User: The target is a bacterial non-heme iron oxygenase ferredoxin subunit.

Target sequence: MARFVKVADVGEVPPGTVKLVFVEGFPVALYNVEGQVYATDDTCTHDEASMSEGKLTGPVIKCYLHGAEYDVRTGKVLRMPAVAPLNTHAVKVEGKEIWVSLDGQGQGGGSL

Starting nanobody, numbered sequentially: EVQLVESGGGLVQAGGSLRLSCVASGITVSLRNMAWYRQPPGNERDWVATIVNKVGYYADSVKGRFTVSRDNAKNTLYLQMNSLEPEDTATYYCWDFNTKIWGQGTLVTVSS

A model of the two together, with the target as the first chain:
């Protein structure tokens, strides 16, 4: 069973926003896409820039440095220059708390 | 070859300050999410601080006392430790999230 760590309250991640959080020091980006929360590594696979400083439009996060785009739900590359996908992480929402596990790939699990 | 070499540890009285250095080779410090971890005697490694872009993030136990920073010209990550307490006694390691290599660490001993 994956080990989950509380990273935020649901009110800290309004719809359409990205929030940087930490799982035992590991930087993770949280994305609220229409009430579903997803998580990826915060490090862009192309230039290692922070994904949480990028622009989220629907399920698409755009890296601020060179404009790579990814689907936050799957980590899939949508636009060059990135070629490697973002690692995704399991998310669960319990009550008003958001929990993340780094122990496996996951899809957003919590409706807000 | 990637190497991370920590230094600057030593014996210090409670209330004192130390500045740790982590000199990197084989990677460019300024472009990476990097961290400091510490291992108290007889315990597991604990997270201390992570730097994302130019902003430092800290474990609660060190917040307000420690500052992580980097000097791009010297390819070096720093940890400034102020108001040291005996529970800060540990071997301190720097960490790059893209590599799995720990250095030898640098020992900090804080006496009463």
């Amino acid at each position: 069973m994956a080990r989950f760590v509380k990273v935020a309250d649901v009110g800290e991640v309004p719809p359409g926003t990205v929030k940087l959080v930490f799982v035992e020091g590991f930087p993770v980006a949280l994305y609220n896409v229409e009430g579903q929360v997803y998580a990826t590594d915060d490090t862009c696979t192309h230039d290692e820039a922070s994904m949480s400083e990028g622009k989220l439009t629907g399920p698409v996060i755009k890296c601020y440095l060179h404009g790579a785009e990814y689907d936050v739900r799957t980590g899939k590359v949508l636009r060059m220059p990135a070629v490697a996908p973002l690692n995704t992480h399991a998310v669960k929402v319990e009550g008003k708390e958001i929990w993340v596990s780094l122990d496996g790939q996951g899809q957003g699990g919590g409706s807000l | 070859e990637v190497q991370l070499v920590e230094s600057g540890g030593g014996l210090v009285q409670a209330g004192g300050s130390l500045r740790l250095s982590c000199v990197a080779s084989g990677i460019t410090v300024s472009l990476r999410n990097m961290a400091w971890y510490r291992q108290p005697p007889g315990n597991e490694r604990d997270w201390v601080a992570t730097i994302v872009n130019k902003v430092g993030y800290y474990a609660d136990s060190v917040k307000g006392r420690f500052t992580v920073s980097r000097d791009n010209a010297k390819n070096t990550l720093y940890l400034q430790m102020n108001s040291l307490e005996p529970e800060d006694t540990a071997t301190y390691y720097c960490w790059d999230f893209n590599t799995k290599i720990w250095g030898q660490g640098t020992l900090v001993t804080v006496s009463s």

Advisor: Every structure and binding effect described here is a computed prediction rather than a measurement.

User: What does Y57W do in the binder's CDR2?

Advisor: Predicted binding is weaker. Y57 lies against the target's L20 and F22, while the variant cannot be placed reliably. Tryptophan may be too bulky for this hydrophobic patch.

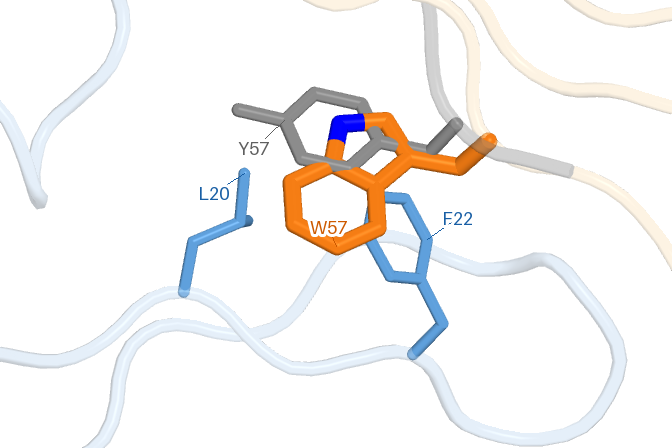
Y57W beside target L20 and F22, with the old side chain gray, the new one orange and target residues blue. Only one of the repeated predictions is pictured each time, with dashes for its possible hydrogen bonds; the text goes by what most predictions agree on, which may be fewer bonds.

User: And Y57F?

Advisor: This is expected to be a weaker binder too, again with an uncertain placement. Phenylalanine removes only the hydroxyl, so the ring's contacts with target L20 and F22 don't explain the loss. Y57 stays.

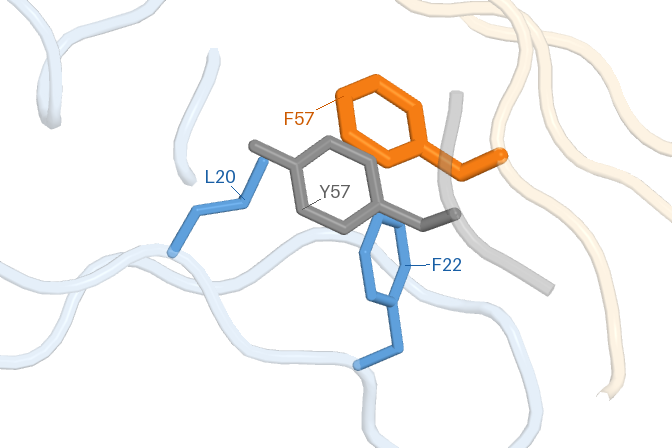
Y57F beside target L20 and F22.

User: What about N53H, also in CDR2?

Advisor: Predicted binding is about the same. N53 hydrogen-bonds to the target's E53, but the variant's position is too uncertain to say whether histidine does likewise.

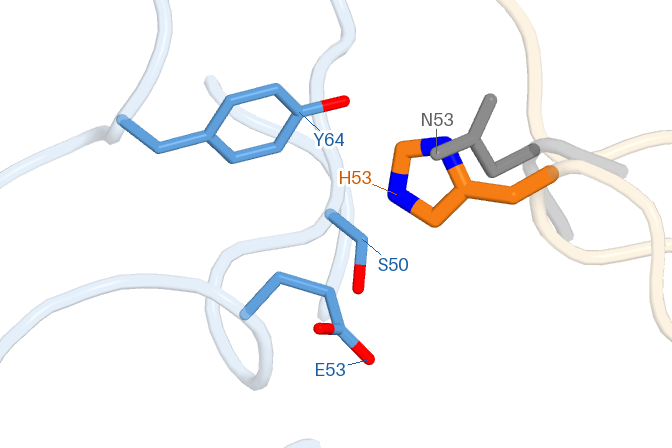
N53H near target S50, E53 and Y64.

User: And removing that side chain with N53G?

Advisor: Predicted binding hardly changes. Glycine makes no consistent contact with the target, which suggests the bond to E53 contributes little. The parent sequence keeps N53.

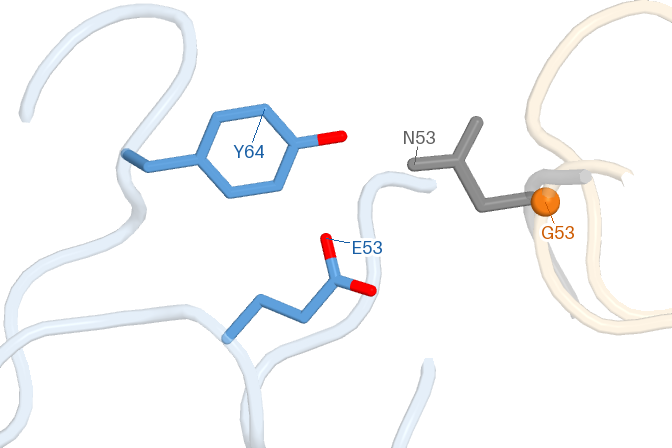
N53G near target E53 and Y64.

User: What happens with N33H in CDR1?

Advisor: It is predicted to stabilize the complex greatly. N33 touches target P27 and hydrogen-bonds to T43. Histidine fits against P27, D42, T43 and S50, and hydrogen-bonds to D42 and the backbone of E48. Its ring can both donate and accept hydrogen bonds, and probably fills this polar site better. H33 joins the parent sequence.

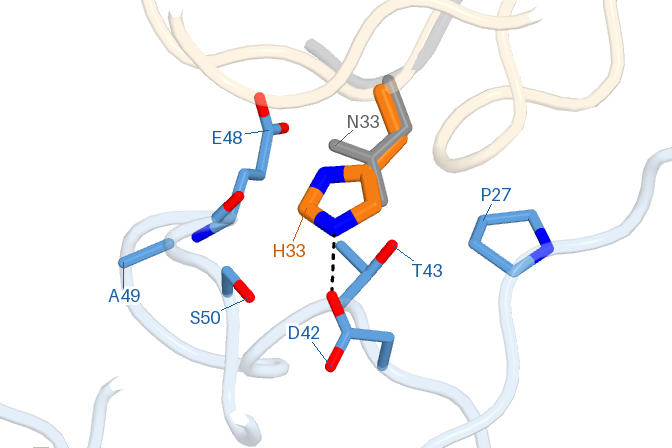
N33H among target P27, D42, T43, E48 and S50.

User: How about L31R/N98K, in CDR1 and CDR3?

Advisor: Predicted binding is stronger, and both are carried forward. Like leucine before it, R31 only grazes target E48 and L65. K98 replaces asparagine's hydrogen bond to E48 with a salt bridge. Added positive charge plausibly suits this acidic loop, though the step doesn't separate the two substitutions.

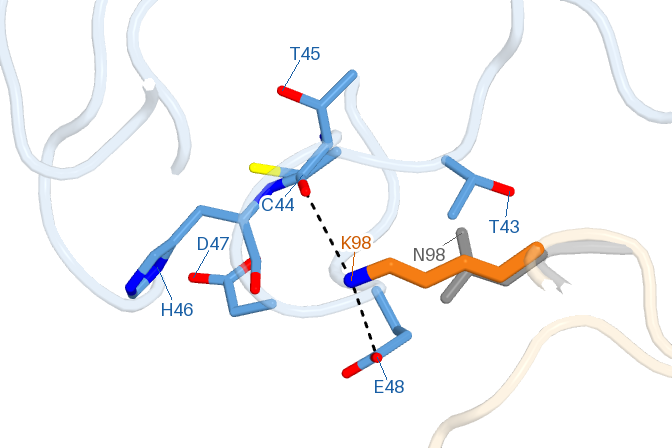
N98K beside the target loop from T43 to E48.

User: What does F97V do in CDR3?

Advisor: The variant is expected to be a stronger binder. F97 rests on target G25, F26 and P27. Valine keeps F26 and P27, and the binder's K98 now reaches target T43. The smaller side chain may let the loop settle closer. V97 enters the parent sequence.

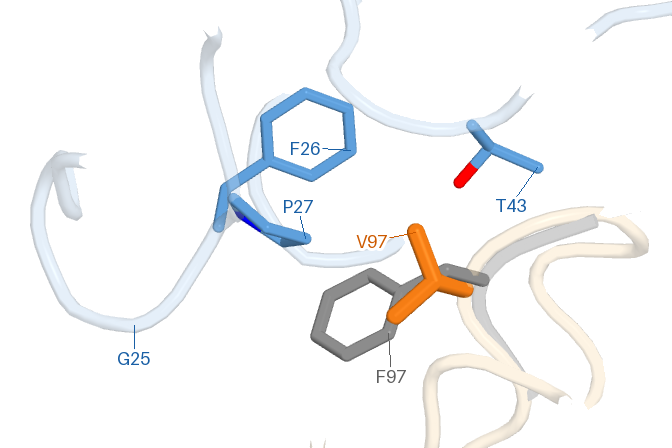
F97V with target G25, F26, P27 and T43.

User: And T50R/Y57R in CDR2?

Advisor: Predicted binding is much weaker. T50 touches target F22 and hydrogen-bonds to the backbone of G25, while Y57 covers L20 and F22. The variant has no dependable placement. Long, charged side chains probably suit this hydrophobic surface poorly, but either could be responsible.

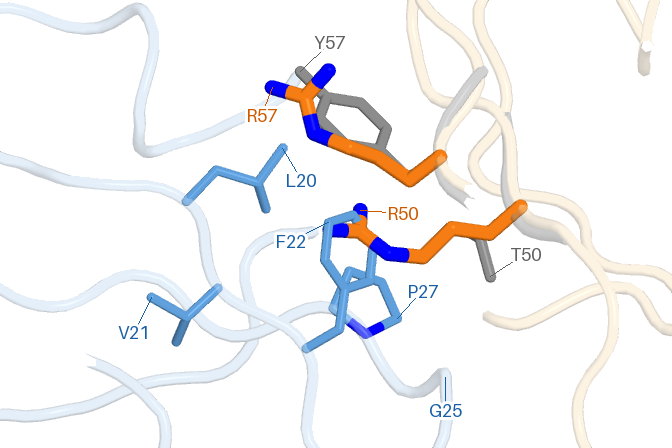
T50R/Y57R laid onto the earlier pose, near target L20, F22 and G25.

User: What about T50S alone?

Advisor: It is predicted to destabilize the complex severely. The binder docks differently, with serine against target G25 and F26 and hydrogen-bonded to the backbone of E24. Threonine's contact with F22 is gone, suggesting that its methyl group helps hold the original arrangement.

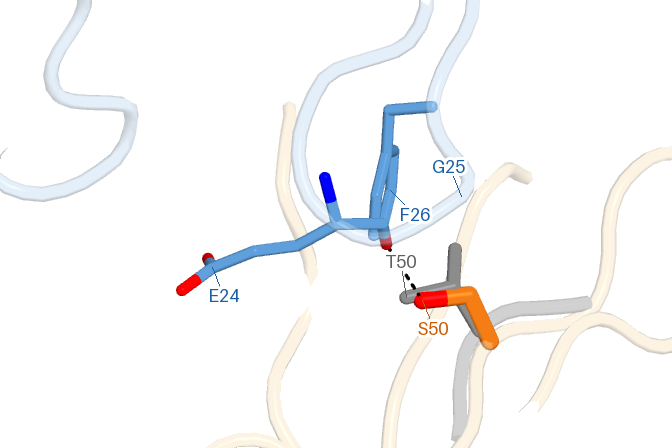
T50S near target E24, G25 and F26, with the old binder laid onto the new pose.

User: How does R31K compare?

Advisor: Predicted binding is far weaker. In the current parent sequence, R31 hydrogen-bonds to target Y64. Lysine finds no lasting contact, and the binder shifts. Since the charge is unchanged, arginine's reach and hydrogen-bonding geometry may be what matter.

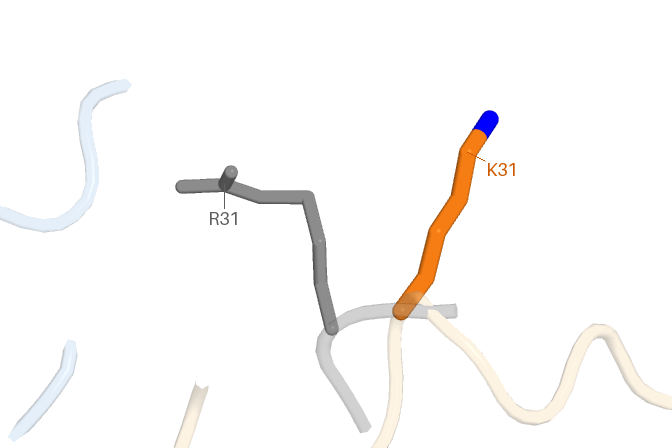
R31K with the old binder laid onto the new pose and no target residue close enough to draw.

User: And R32E/H33P in CDR1?

Advisor: This is expected to be a much weaker binder. The salt bridge from R32 to target E48 disappears, as do the hydrogen bonds from H33 to D42 and E48. In an altered pose, glutamate has no regular partner and proline touches target F26. Charge repulsion and the lost histidine could both contribute.

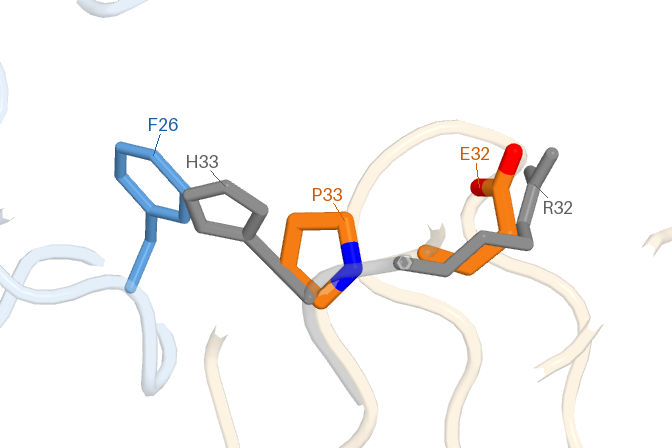
R32E/H33P near target F26, with the old binder laid onto the new pose.

User: What does K100R do in CDR3?

Advisor: Predicted binding is essentially unchanged. Lysine skims target F26, Q105 and G106, whereas arginine leans on F26 and forms a salt bridge with D41. The contacts don't explain why this brings no gain. K100 stays.

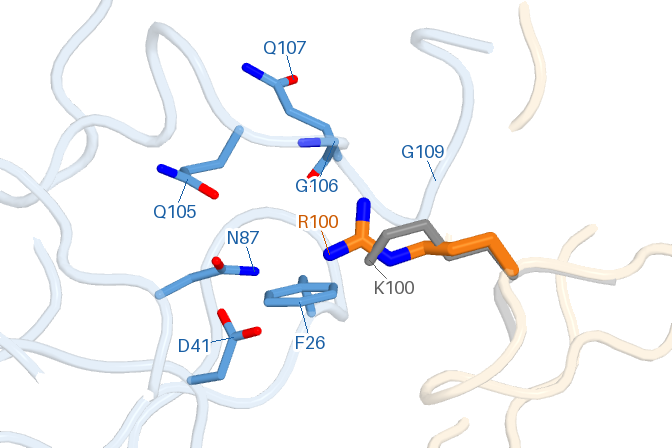
K100R near target F26, D41, Q105 and G106.

User: What about R32D?

Advisor: It is predicted to destabilize the complex sharply. The salt bridge to target E48 is lost, aspartate makes no persistent contact, and the binder moves. Like the step containing R32E, this suggests that a negative charge is unwelcome opposite E48.

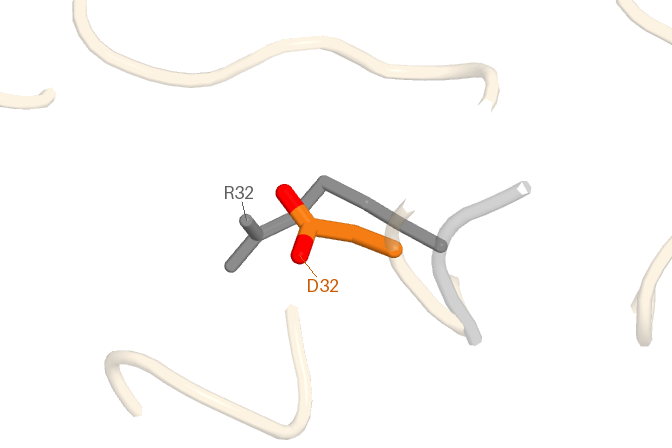
R32D with the old binder laid onto the new pose and no target residue close enough to draw.

User: And R31V/T50N?

Advisor: Predicted binding is much weaker. Valine loses arginine's bond to target Y64 and only brushes E48, while asparagine preserves threonine's contacts with F22 and G25. The binder's H33 gives up target P27 and its D42 hydrogen bond in favor of T43, K98 leaves T43, and N53 bonds to Y64. Losing R31 is a plausible cause, but neither substitution is isolated.

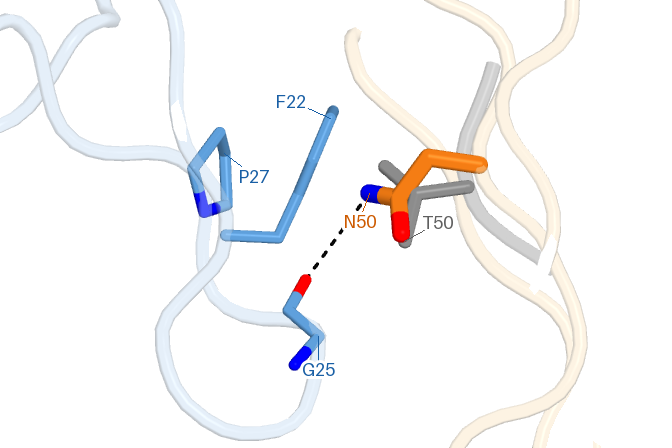
T50N beside target F22, G25 and P27.

User: What happens with H33K/K98N?

Advisor: A far weaker binder is expected, and it sits differently. K33 touches target F26 and P27 and hydrogen-bonds to T43, without histidine's bonds to D42 and E48. In the parent sequence, K98 lies along target T43 and hydrogen-bonds to the backbone of T45; asparagine bonds to N87 instead. Both positions loosen their hold on the acidic loop, so either may account for the loss.

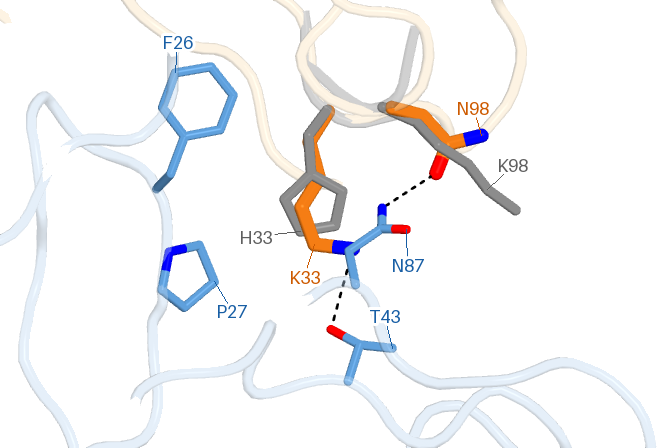
H33K/K98N near target F26, P27, T43 and N87, with the old binder laid onto the new pose.

User: How about K98Y?

Advisor: Predicted binding is substantially weaker. The contacts with target T43 and T45 vanish, and in a changed pose tyrosine meets N87 and hydrogen-bonds to the backbone of P85. A rigid, neutral ring probably cannot stand in for a flexible, positive side chain beside the acidic loop.

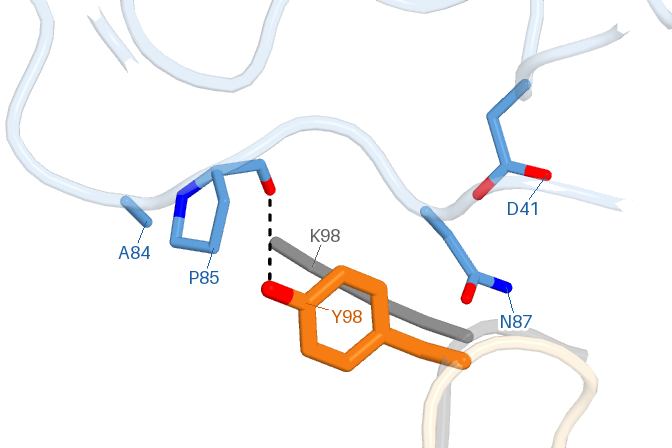
K98Y near target P85 and N87, with the old binder laid onto the new pose.

User: And R31Y?

Advisor: The complex is predicted to be strongly destabilized. The bond to target Y64 is lost, tyrosine has no stable contact, and the binder reorients. As with lysine and valine, the replacement seems unable to reproduce arginine's interaction.

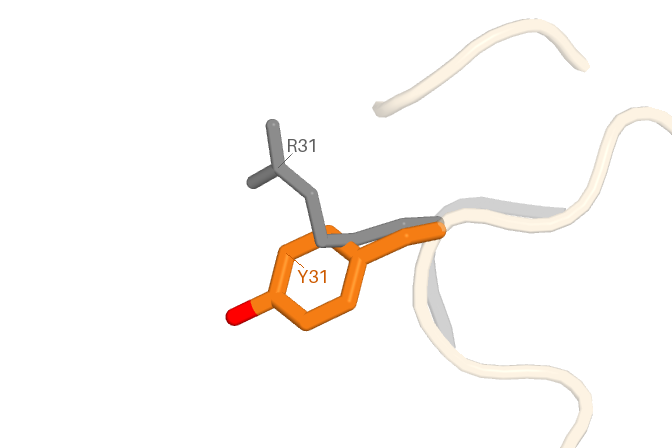
R31Y with the old binder laid onto the new pose and no target residue close enough to draw.

User: Which design comes out best, and what does this target want?

Advisor: The best carries L31R/N33H/F97V/N98K. Its predicted binding is far stronger than the starting nanobody's, and its interface is modelled with confidence.

Final sequence: EVQLVESGGGLVQAGGSLRLSCVASGITVSRRHMAWYRQPPGNERDWVATIVNKVGYYADSVKGRFTVSRDNAKNTLYLQMNSLEPEDTATYYCWDVKTKIWGQGTLVTVSS

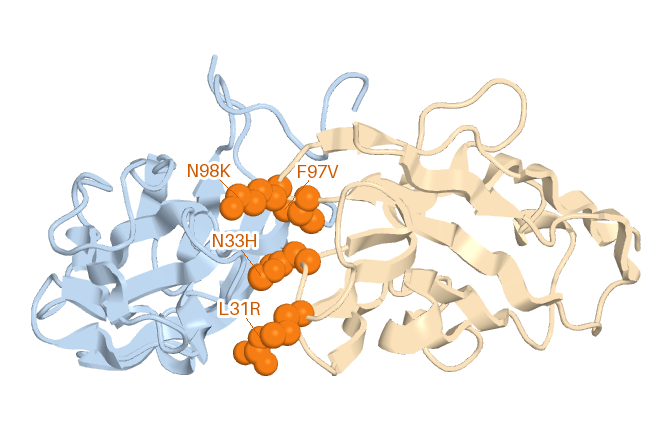
The final complex, with the target pale blue, the binder pale orange and side chains that differ from the start as orange spheres.

Around the target's acidic loop, the predictions favor positive and hydrogen-bonding binder side chains: H33 for D42 and the E48 backbone, R32 for the E48 side chain, K98 for T43 and T45, and R31 for nearby Y64.

On the hydrophobic surface, they favor a close fit: the binder's T50 at target F22 and G25, Y57 over L20 and F22, and the compact V97 against F26 and P27. The binder's Y37, W47, V52, W95 and W102 also make contact but are untested, while positions 53 and 100 tolerate the substitutions tried.

The predictions argue against an acidic residue at binder position 32, tyrosine at 98, and arginines at 50 and 57 together. Even the conservative R31K, T50S and Y57F weaken predicted binding, so similar chemistry is not enough at those positions.